# Redesigning a nanobody against a Pseudomonas chemotaxis protein

The target, a chemotaxis protein from Pseudomonas: MTQKEQQLTELLTLTSRSITHMTAAMTALSFDLLRSNDPGVRSAGTRMISRLEAVSKELDQQWALISELTGVPEPTRADAVEEVQLHSAS

The starting nanobody, numbered sequentially along its chain: EVQLVESGGGLVQAGGSLRLSCAASGFTSDRIVMTWYRQAPGKEREWVAAIFTENLAVYADSVKGRFTISRDNSKNTVYLQMNSLKPEDTAVYYCNVLELISEDELDQYWGQGTQVTVSS

Structure prediction before any mutation:
Amino acid sequence: MTQKEQQLTELLTLTSRSITHMTAAMTALSFDLLRSNDPGVRSAGTRMISRLEAVSKELDQQWALISELTGVPEPTRADAVEEVQLHSAS
Amino acid sequence: EVQLVESGGGLVQAGGSLRLSCAASGFTSDRIVMTWYRQAPGKEREWVAAIFTENLAVYADSVKGRFTISRDNSKNTVYLQMNSLKPEDTAVYYCNVLELISEDELDQYWGQGTQVTVSS
């Protein structure tokens, strides 16, 4: 594996992890929105969850492709992702 | 007809482990988000974890590093592996599944709950 190939692999992996972390943070917020008493806020939470579900499928494709191209194994599923819990509903 | 069947609860000593399962059936869509909630006596129900796909799972701060959510898409089953259990984790744990109908609409389905009791 050349120096350039190793650097590209690292860049791809870091980028995919960054997207995963951002998506996880948005997910936590979306569940807080879903528990709101305000219908408009709940609707915003629904729209976010819908978008995040689409993004999660793209992340699966990205990790599968990175693994195929580089030979680096996919991370230990989504349990490698953590993000901030904002608030519980009440 | 949508059905959720939870299992795996029980009594365990602090520091122990349990694995919860929720088998889901009857959905007409593959746009499903699987989650776990819990409710301790006298407290509000709180979100514990959610999983969208293999690569996106999110946890409440109180369980990060101790609990792992996973799903088996071939069985439409979600799992919650709970390690390093504390008495504070004592609660009824509920499977909650979101079926995404459109960008602005989702349906929620709840299991009947399974009791987890952690003794000190």

Nothing here has been measured in an assay: all structures and effects on binding are a model's predictions.

1. The first design makes Phe52Thr and Leu98Ser in the nanobody, and is expected to hurt binding badly. At the start, Phe52 in CDR2 lies against target Thr27, Ile49, Leu52, Glu53 and Ser56, while Leu98 in CDR3 meets target Phe31 and Ile49. With small polar side chains at both positions, no reliable binding pose emerges, perhaps because too much hydrophobic surface is gone.

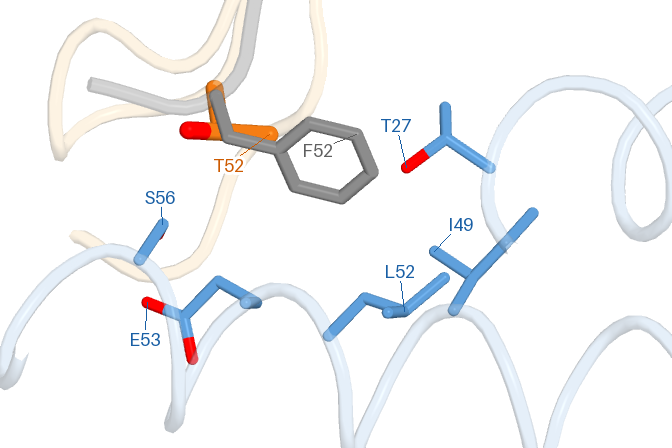
Phe52Thr overlaid on the earlier pose, with the old side chain gray, the new one orange, and target Thr27, Ile49, Leu52, Glu53 and Ser56 blue. Here and below, any dashes link polar atoms that lie close in one sampled model; the text follows the consensus of the predictions, so the two can differ.

2. Asp30Glu with Glu103Asn is expected to make little difference, so the starting design stays. Position 30 has no lasting contact either way. Position 103 trades a salt bridge with target Arg51 for a hydrogen bond to target Ser50, and a shifted pose adds a backbone hydrogen bond from binder Arg45 to target Arg35. The gains may simply offset the loss.

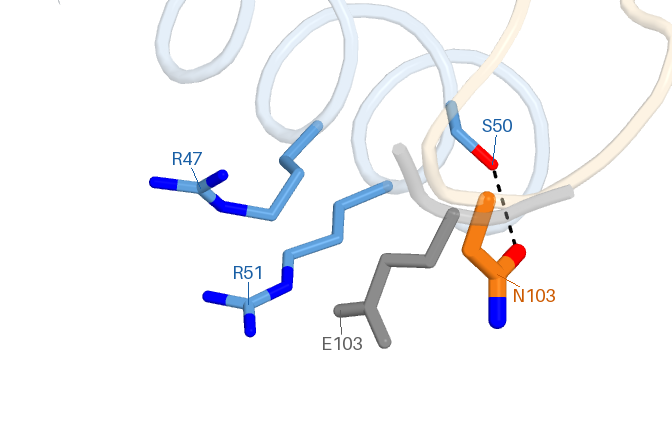
Glu103Asn beside target Arg47, Ser50 and Arg51.

3. Arg31Tyr and Phe52Ile together are expected to hurt severely. Binder Arg31 normally hydrogen-bonds to target Ser50 and forms a salt bridge with target Glu53. Tyrosine cannot supply that charge, and isoleucine lacks the broad, flat ring of Phe52. The nanobody can no longer be placed with confidence, and either loss could be responsible.

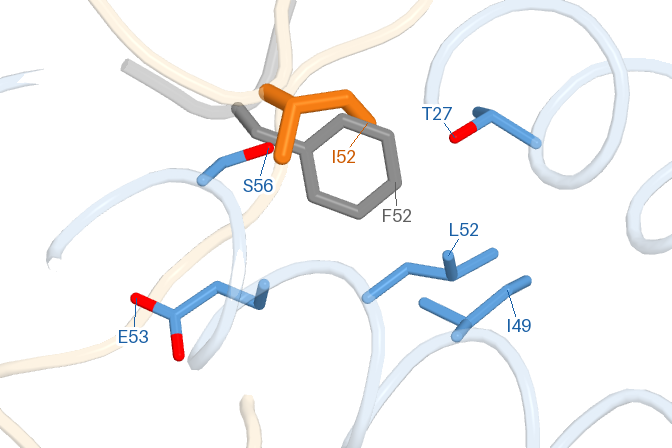
Phe52Ile among target Thr27, Ile49, Leu52, Glu53 and Ser56.

4. Next come Val58Ala and Gln108Glu, which are expected to help. Alanine keeps valine's contacts with target Ala24 and Thr27 using less bulk. Where Gln108 has no stable partner, glutamate forms a salt bridge with target Arg35, and binder Tyr37 now rests against that arginine and hydrogen-bonds to it. Engaging this positive charge plausibly contributes, though the substitutions are not tested separately. Both carry forward into the best design so far.

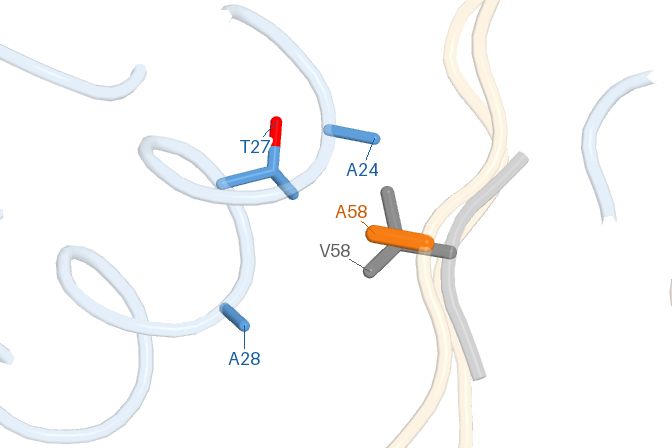
Val58Ala facing target Ala24, Thr27 and Ala28.

5. With Glu54Lys and Leu106Met, binding is expected to stay about level. Glu54 has no persistent contact in the best design so far, whereas lysine pairs with target Glu74. Methionine keeps leucine's contact with target Thr46 and also reaches target Leu34 and Ile49. Why these additions bring no benefit is unclear, and neither is kept.

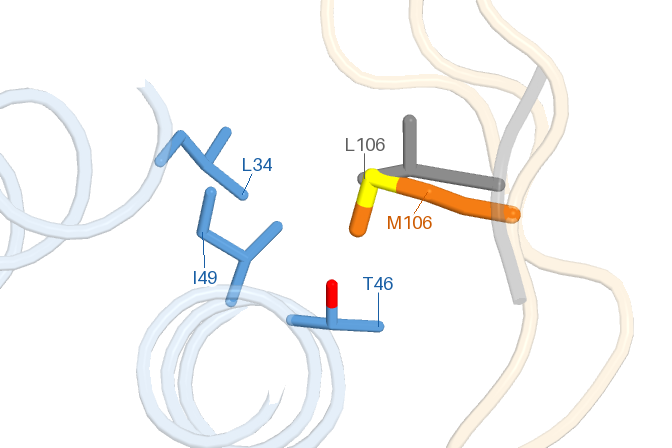
Leu106Met with target Leu34, Thr46 and Ile49.

6. Combining Phe52His with Ala57Ile is expected to hurt a great deal. Histidine hydrogen-bonds to target Glu53 and still meets target Ile49, but gives up target Thr27, Leu52 and Ser56, and the nanobody binds in a different pose. Position 57 only grazes the target before and after. A smaller, more polar ring seems a poor stand-in for one that spans two helical stretches.

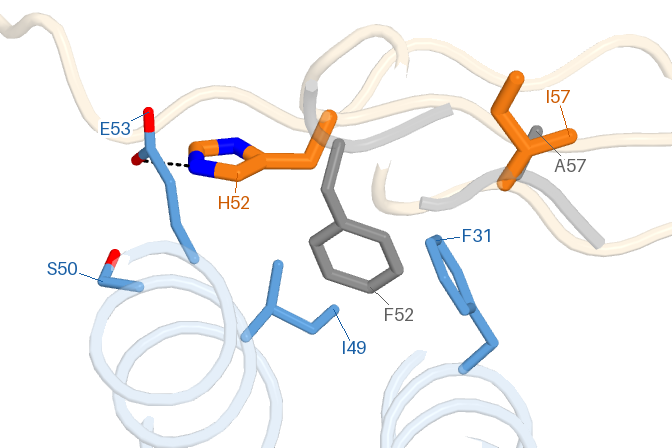
Phe52His and Ala57Ile near target Phe31, Ile49, Ser50 and Glu53, with the old binder overlaid on the new pose.

7. This design carries Leu56Gly, Ala58Leu and Glu105Trp, and is expected to hurt. Glycine loses leucine's packing against target Thr23, Ala24 and Ser56. Leu58 meets the same residues as alanine, and Trp105 only brushes target Thr46, as glutamate does. The pose shifts and binder Tyr37 loses target Arg35. The added bulk apparently cannot make up for the lost packing.

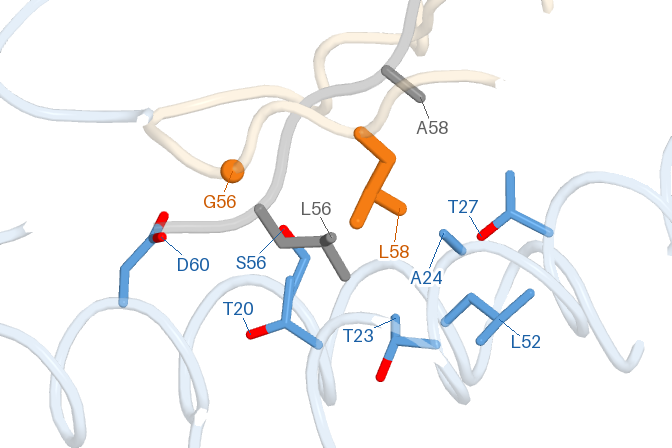
Ala58Leu and Leu56Gly with target Thr23, Ala24, Thr27, Ser56 and Asp60.

8. Thr35Ser plus Glu54Ser is expected to help, and becomes the best design so far. Unlike the idle glutamate, Ser54 sits against target Ser56 and Asp60, hydrogen-bonds to the former, and makes a backbone hydrogen bond to target Arg77. Removing a negative charge near that aspartate may be useful. Some packing loosens: Ser35 only skims target Phe31, which threonine contacts more fully, and binder Phe52 leaves target Ile49.

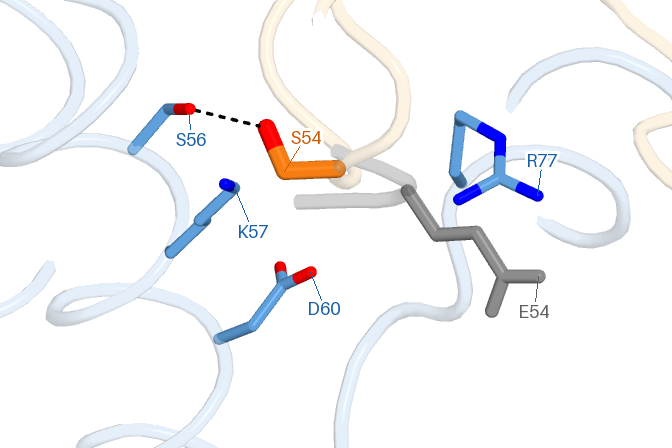
Glu54Ser beside target Ser56, Lys57, Asp60 and Arg77.

9. Arg31Ser, Tyr59Gly and Leu100Ala are expected to hurt sharply. Ser31 touches target Glu53 and hydrogen-bonds to target Lys57, but arginine's salt bridge to that glutamate and its hydrogen bond to target Ser50 are gone. Ala100 also loses leucine's contact with target Glu53, while position 59 stays peripheral. A weaker hold on this glutamate is a likely explanation.

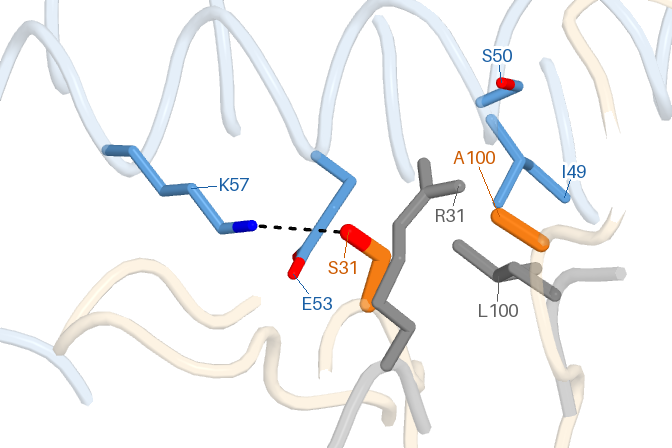
Arg31Ser and Leu100Ala with target Ile49, Ser50, Glu53 and Lys57.

10. The combination of Thr53Tyr, Ser54Tyr and Tyr59Gly is expected to help. Thr53 offers only a backbone hydrogen bond to target Arg77, whereas Tyr53 lies along target Glu53 and Lys57 and hydrogen-bonds to the glutamate. Tyrosine suits such charged side chains, with a ring for their carbon stems and a hydroxyl for their tips. Tyr54 gives up target Ser56, stays against target Asp60 and moves its backbone hydrogen bond to target Thr76. Gly59 makes no lasting contact, and binder Asn55 gains target Trp63 and Glu74. All three substitutions carry forward.

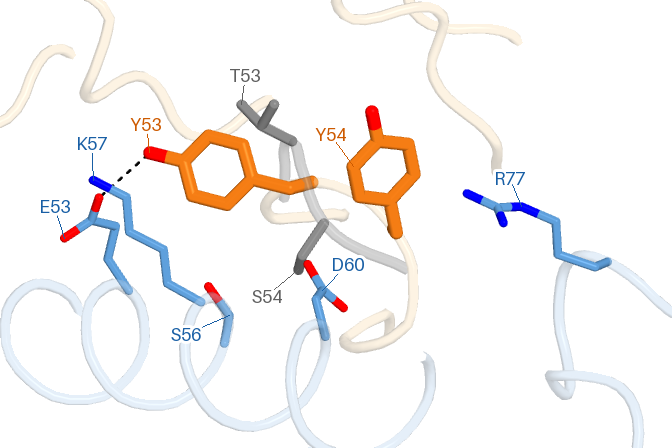
Ser54Tyr and Thr53Tyr beside target Glu53, Ser56, Lys57, Asp60 and Arg77.

11. Leu98His, Ser102Gly and Leu106Val, all in CDR3, are expected to hurt greatly. Leu98 covers a hydrophobic patch of target Phe31, Leu34 and Ile49, of which histidine retains only Leu34. The shorter Val106 barely reaches target Thr46, and Gly102 loses a faint contact with target Ser50. The pose shifts, pulling binder Phe52 off target Thr27. This surface probably needs nonpolar side chains with enough reach.

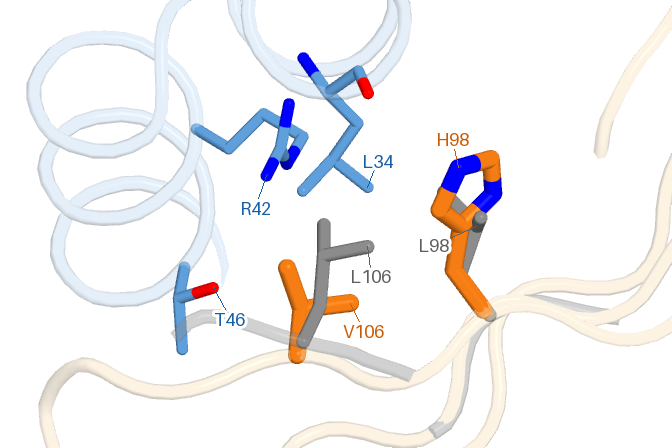
Leu98His and Leu106Val near target Leu34, Arg42 and Thr46, with the old binder overlaid on the new pose.

12. Pairing Ala57Pro with Leu106Ala is expected to hurt. Ala57 hardly meets the target, while proline contacts target Arg77, Ala78 and Ala80. But Ala106 loses most of leucine's contact with target Thr46, and in the shifted pose binder Tyr53 leaves target Glu53 and Lys57. The new contacts seem worth less than those they displace.

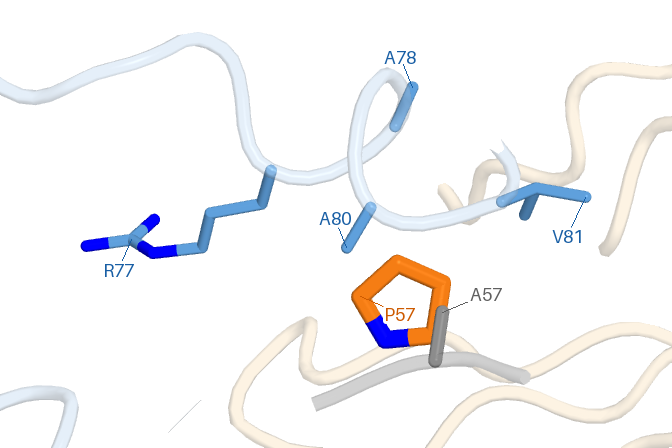
Ala57Pro with target Arg77, Ala78, Ala80 and Val81.

13. A design with Phe52Tyr, Leu100Phe and Leu106Arg is expected to hurt. As the pose shifts, Tyr52 hydrogen-bonds to target Glu53 and meets target Ile49, but loses target Thr27, Leu52 and Ser56. Position 100 moves from target Glu53 to target Leu34 and Thr46. Arg106 leaves that threonine and bonds to the backbone of target Leu34, but lies close to target Arg42, where like charges may repel.

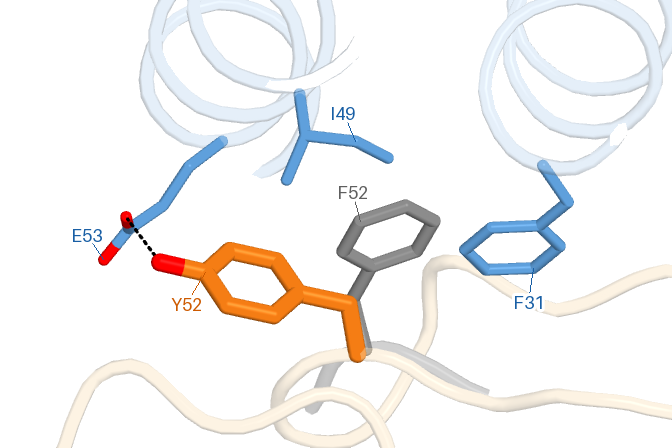
Phe52Tyr near target Phe31, Ile49 and Glu53, with the old binder overlaid on the new pose.

14. Ala57Thr and Ala58Leu are expected to hurt badly. Thr57 makes only glancing contacts, and Leu58 meets target Ala24 and Thr27 just as alanine does. Yet the pose shifts, separating binder Trp47 from target Ala28 and binder Tyr53 from target Glu53. Design 7 also contains Leu58 and also shifts, suggesting that bulk here pushes the nanobody out of place.

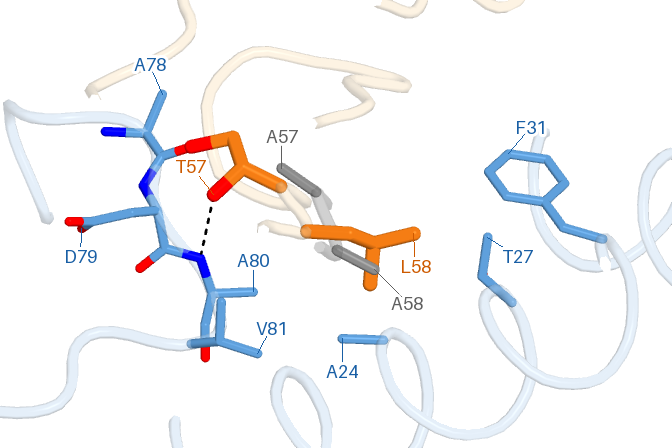
Ala58Leu and Ala57Thr with target Ala24, Thr27, Phe31, Asp79 and Val81.

15. Arg31Leu with Leu56Ile is expected to hurt severely. Leu31 keeps none of arginine's contacts with target Ser50 and Glu53, as it offers neither charge nor a side-chain hydrogen bond. Ile56 holds target Thr23 and Ser56 but exchanges target Ala24 for Leu59. The pose moves, and binder Tyr53 loses its partners too. As in designs 3 and 9, removing Arg31 is a likely contributor.

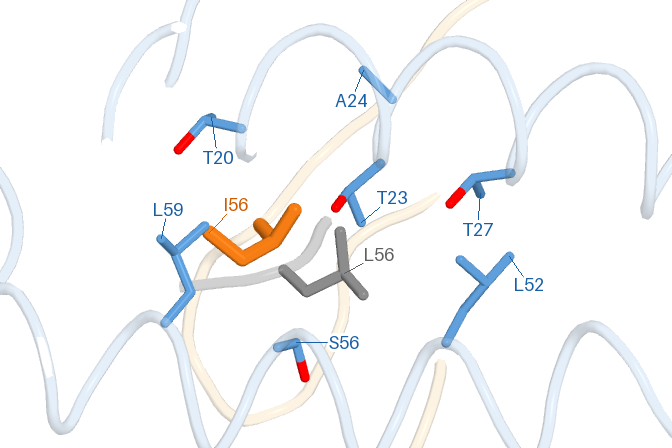
Leu56Ile among target Thr23, Ala24, Ser56 and Leu59.

16. Together, Ala50Phe, Tyr54Asn and Ala58Tyr are expected to hurt a great deal. Phe50 adds target Ala24 and Thr27 to alanine's contact with target Phe31, while Tyr58 exchanges target Thr27 for Ala25 and Ala28. Asn54 gains a hydrogen bond to target Asp60 but lacks the one to target Thr76. Elsewhere, binder Asn55 loses target Glu74 and binder Leu98 loses target Ile49. Two rings in place of two methyl groups may crowd a close fit.

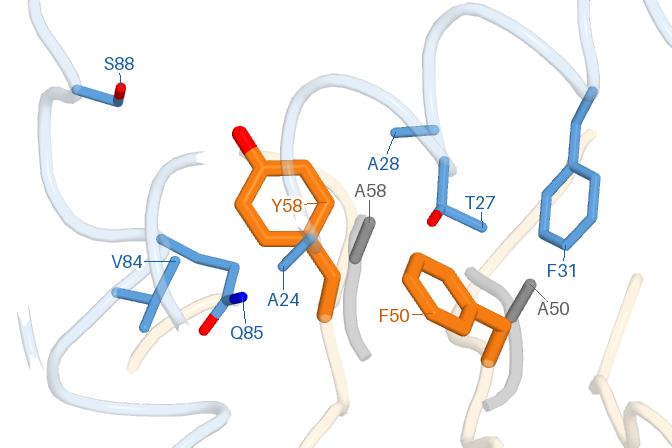
Ala58Tyr and Ala50Phe facing target Ala24, Thr27, Ala28 and Phe31.

17. Tyr53Thr and Leu106Met are expected to hurt. Threonine only brushes target Glu53, losing tyrosine's hydrogen bond there and its contact with target Lys57. Binder Tyr54 and Asn55 also lose hydrogen bonds to target Thr76 and Glu74, respectively. Met106 keeps target Thr46 and adds Ile49. Since methionine also appears in the neutral design 5, the missing tyrosine is the likelier cause.

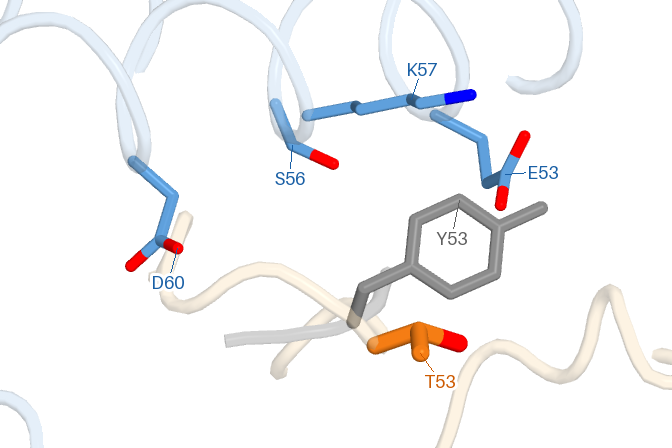
Tyr53Thr beside target Glu53, Ser56, Lys57 and Asp60.

The best design overall is design 10: EVQLVESGGGLVQAGGSLRLSCAASGFTSDRIVMSWYRQAPGKEREWVAAIFYYNLAAGADSVKGRFTISRDNSKNTVYLQMNSLKPEDTAVYYCNVLELISEDELDEYWGQGTQVTVSS

It differs from the start by Thr35Ser, Thr53Tyr, Glu54Tyr, Val58Ala, Tyr59Gly and Gln108Glu. Together these are expected to help greatly, and the interface is predicted with confidence.

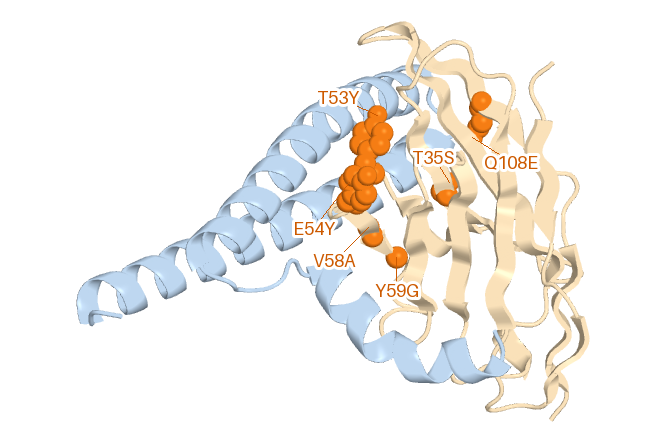
The final complex, with the target pale blue, the binder pale orange and the side chains that differ from the start as orange spheres.

What does this target want from a binder? Because substitutions always come in groups, lessons about single positions are inferences. The predictions favor a hydrophobic center: binder Phe52 against target Thr27 and Leu52, binder Leu98 on target Phe31, Leu34 and Ile49, and supporting leucines at 56 and 100. Position 106 appears to need a long nonpolar side chain to reach target Thr46, while small alanines at 50 and 58 seem to let the nanobody sit close.

Around that center, the predictions favor matched polar partners. Binder Arg31 and Tyr53 hold target Glu53, and binder Glu108 and Tyr37 hold target Arg35. An uncharged residue at binder position 54 works with Asn55 to engage target Asp60 and Thr76.

The predictions disfavor designs that replace binder Phe52, even with another ring, remove Arg31, make position 98 polar, or put a short or positive side chain at 106. They also disfavor added bulk at 50, 57 and 58, where any new contacts come with losses elsewhere in the interface.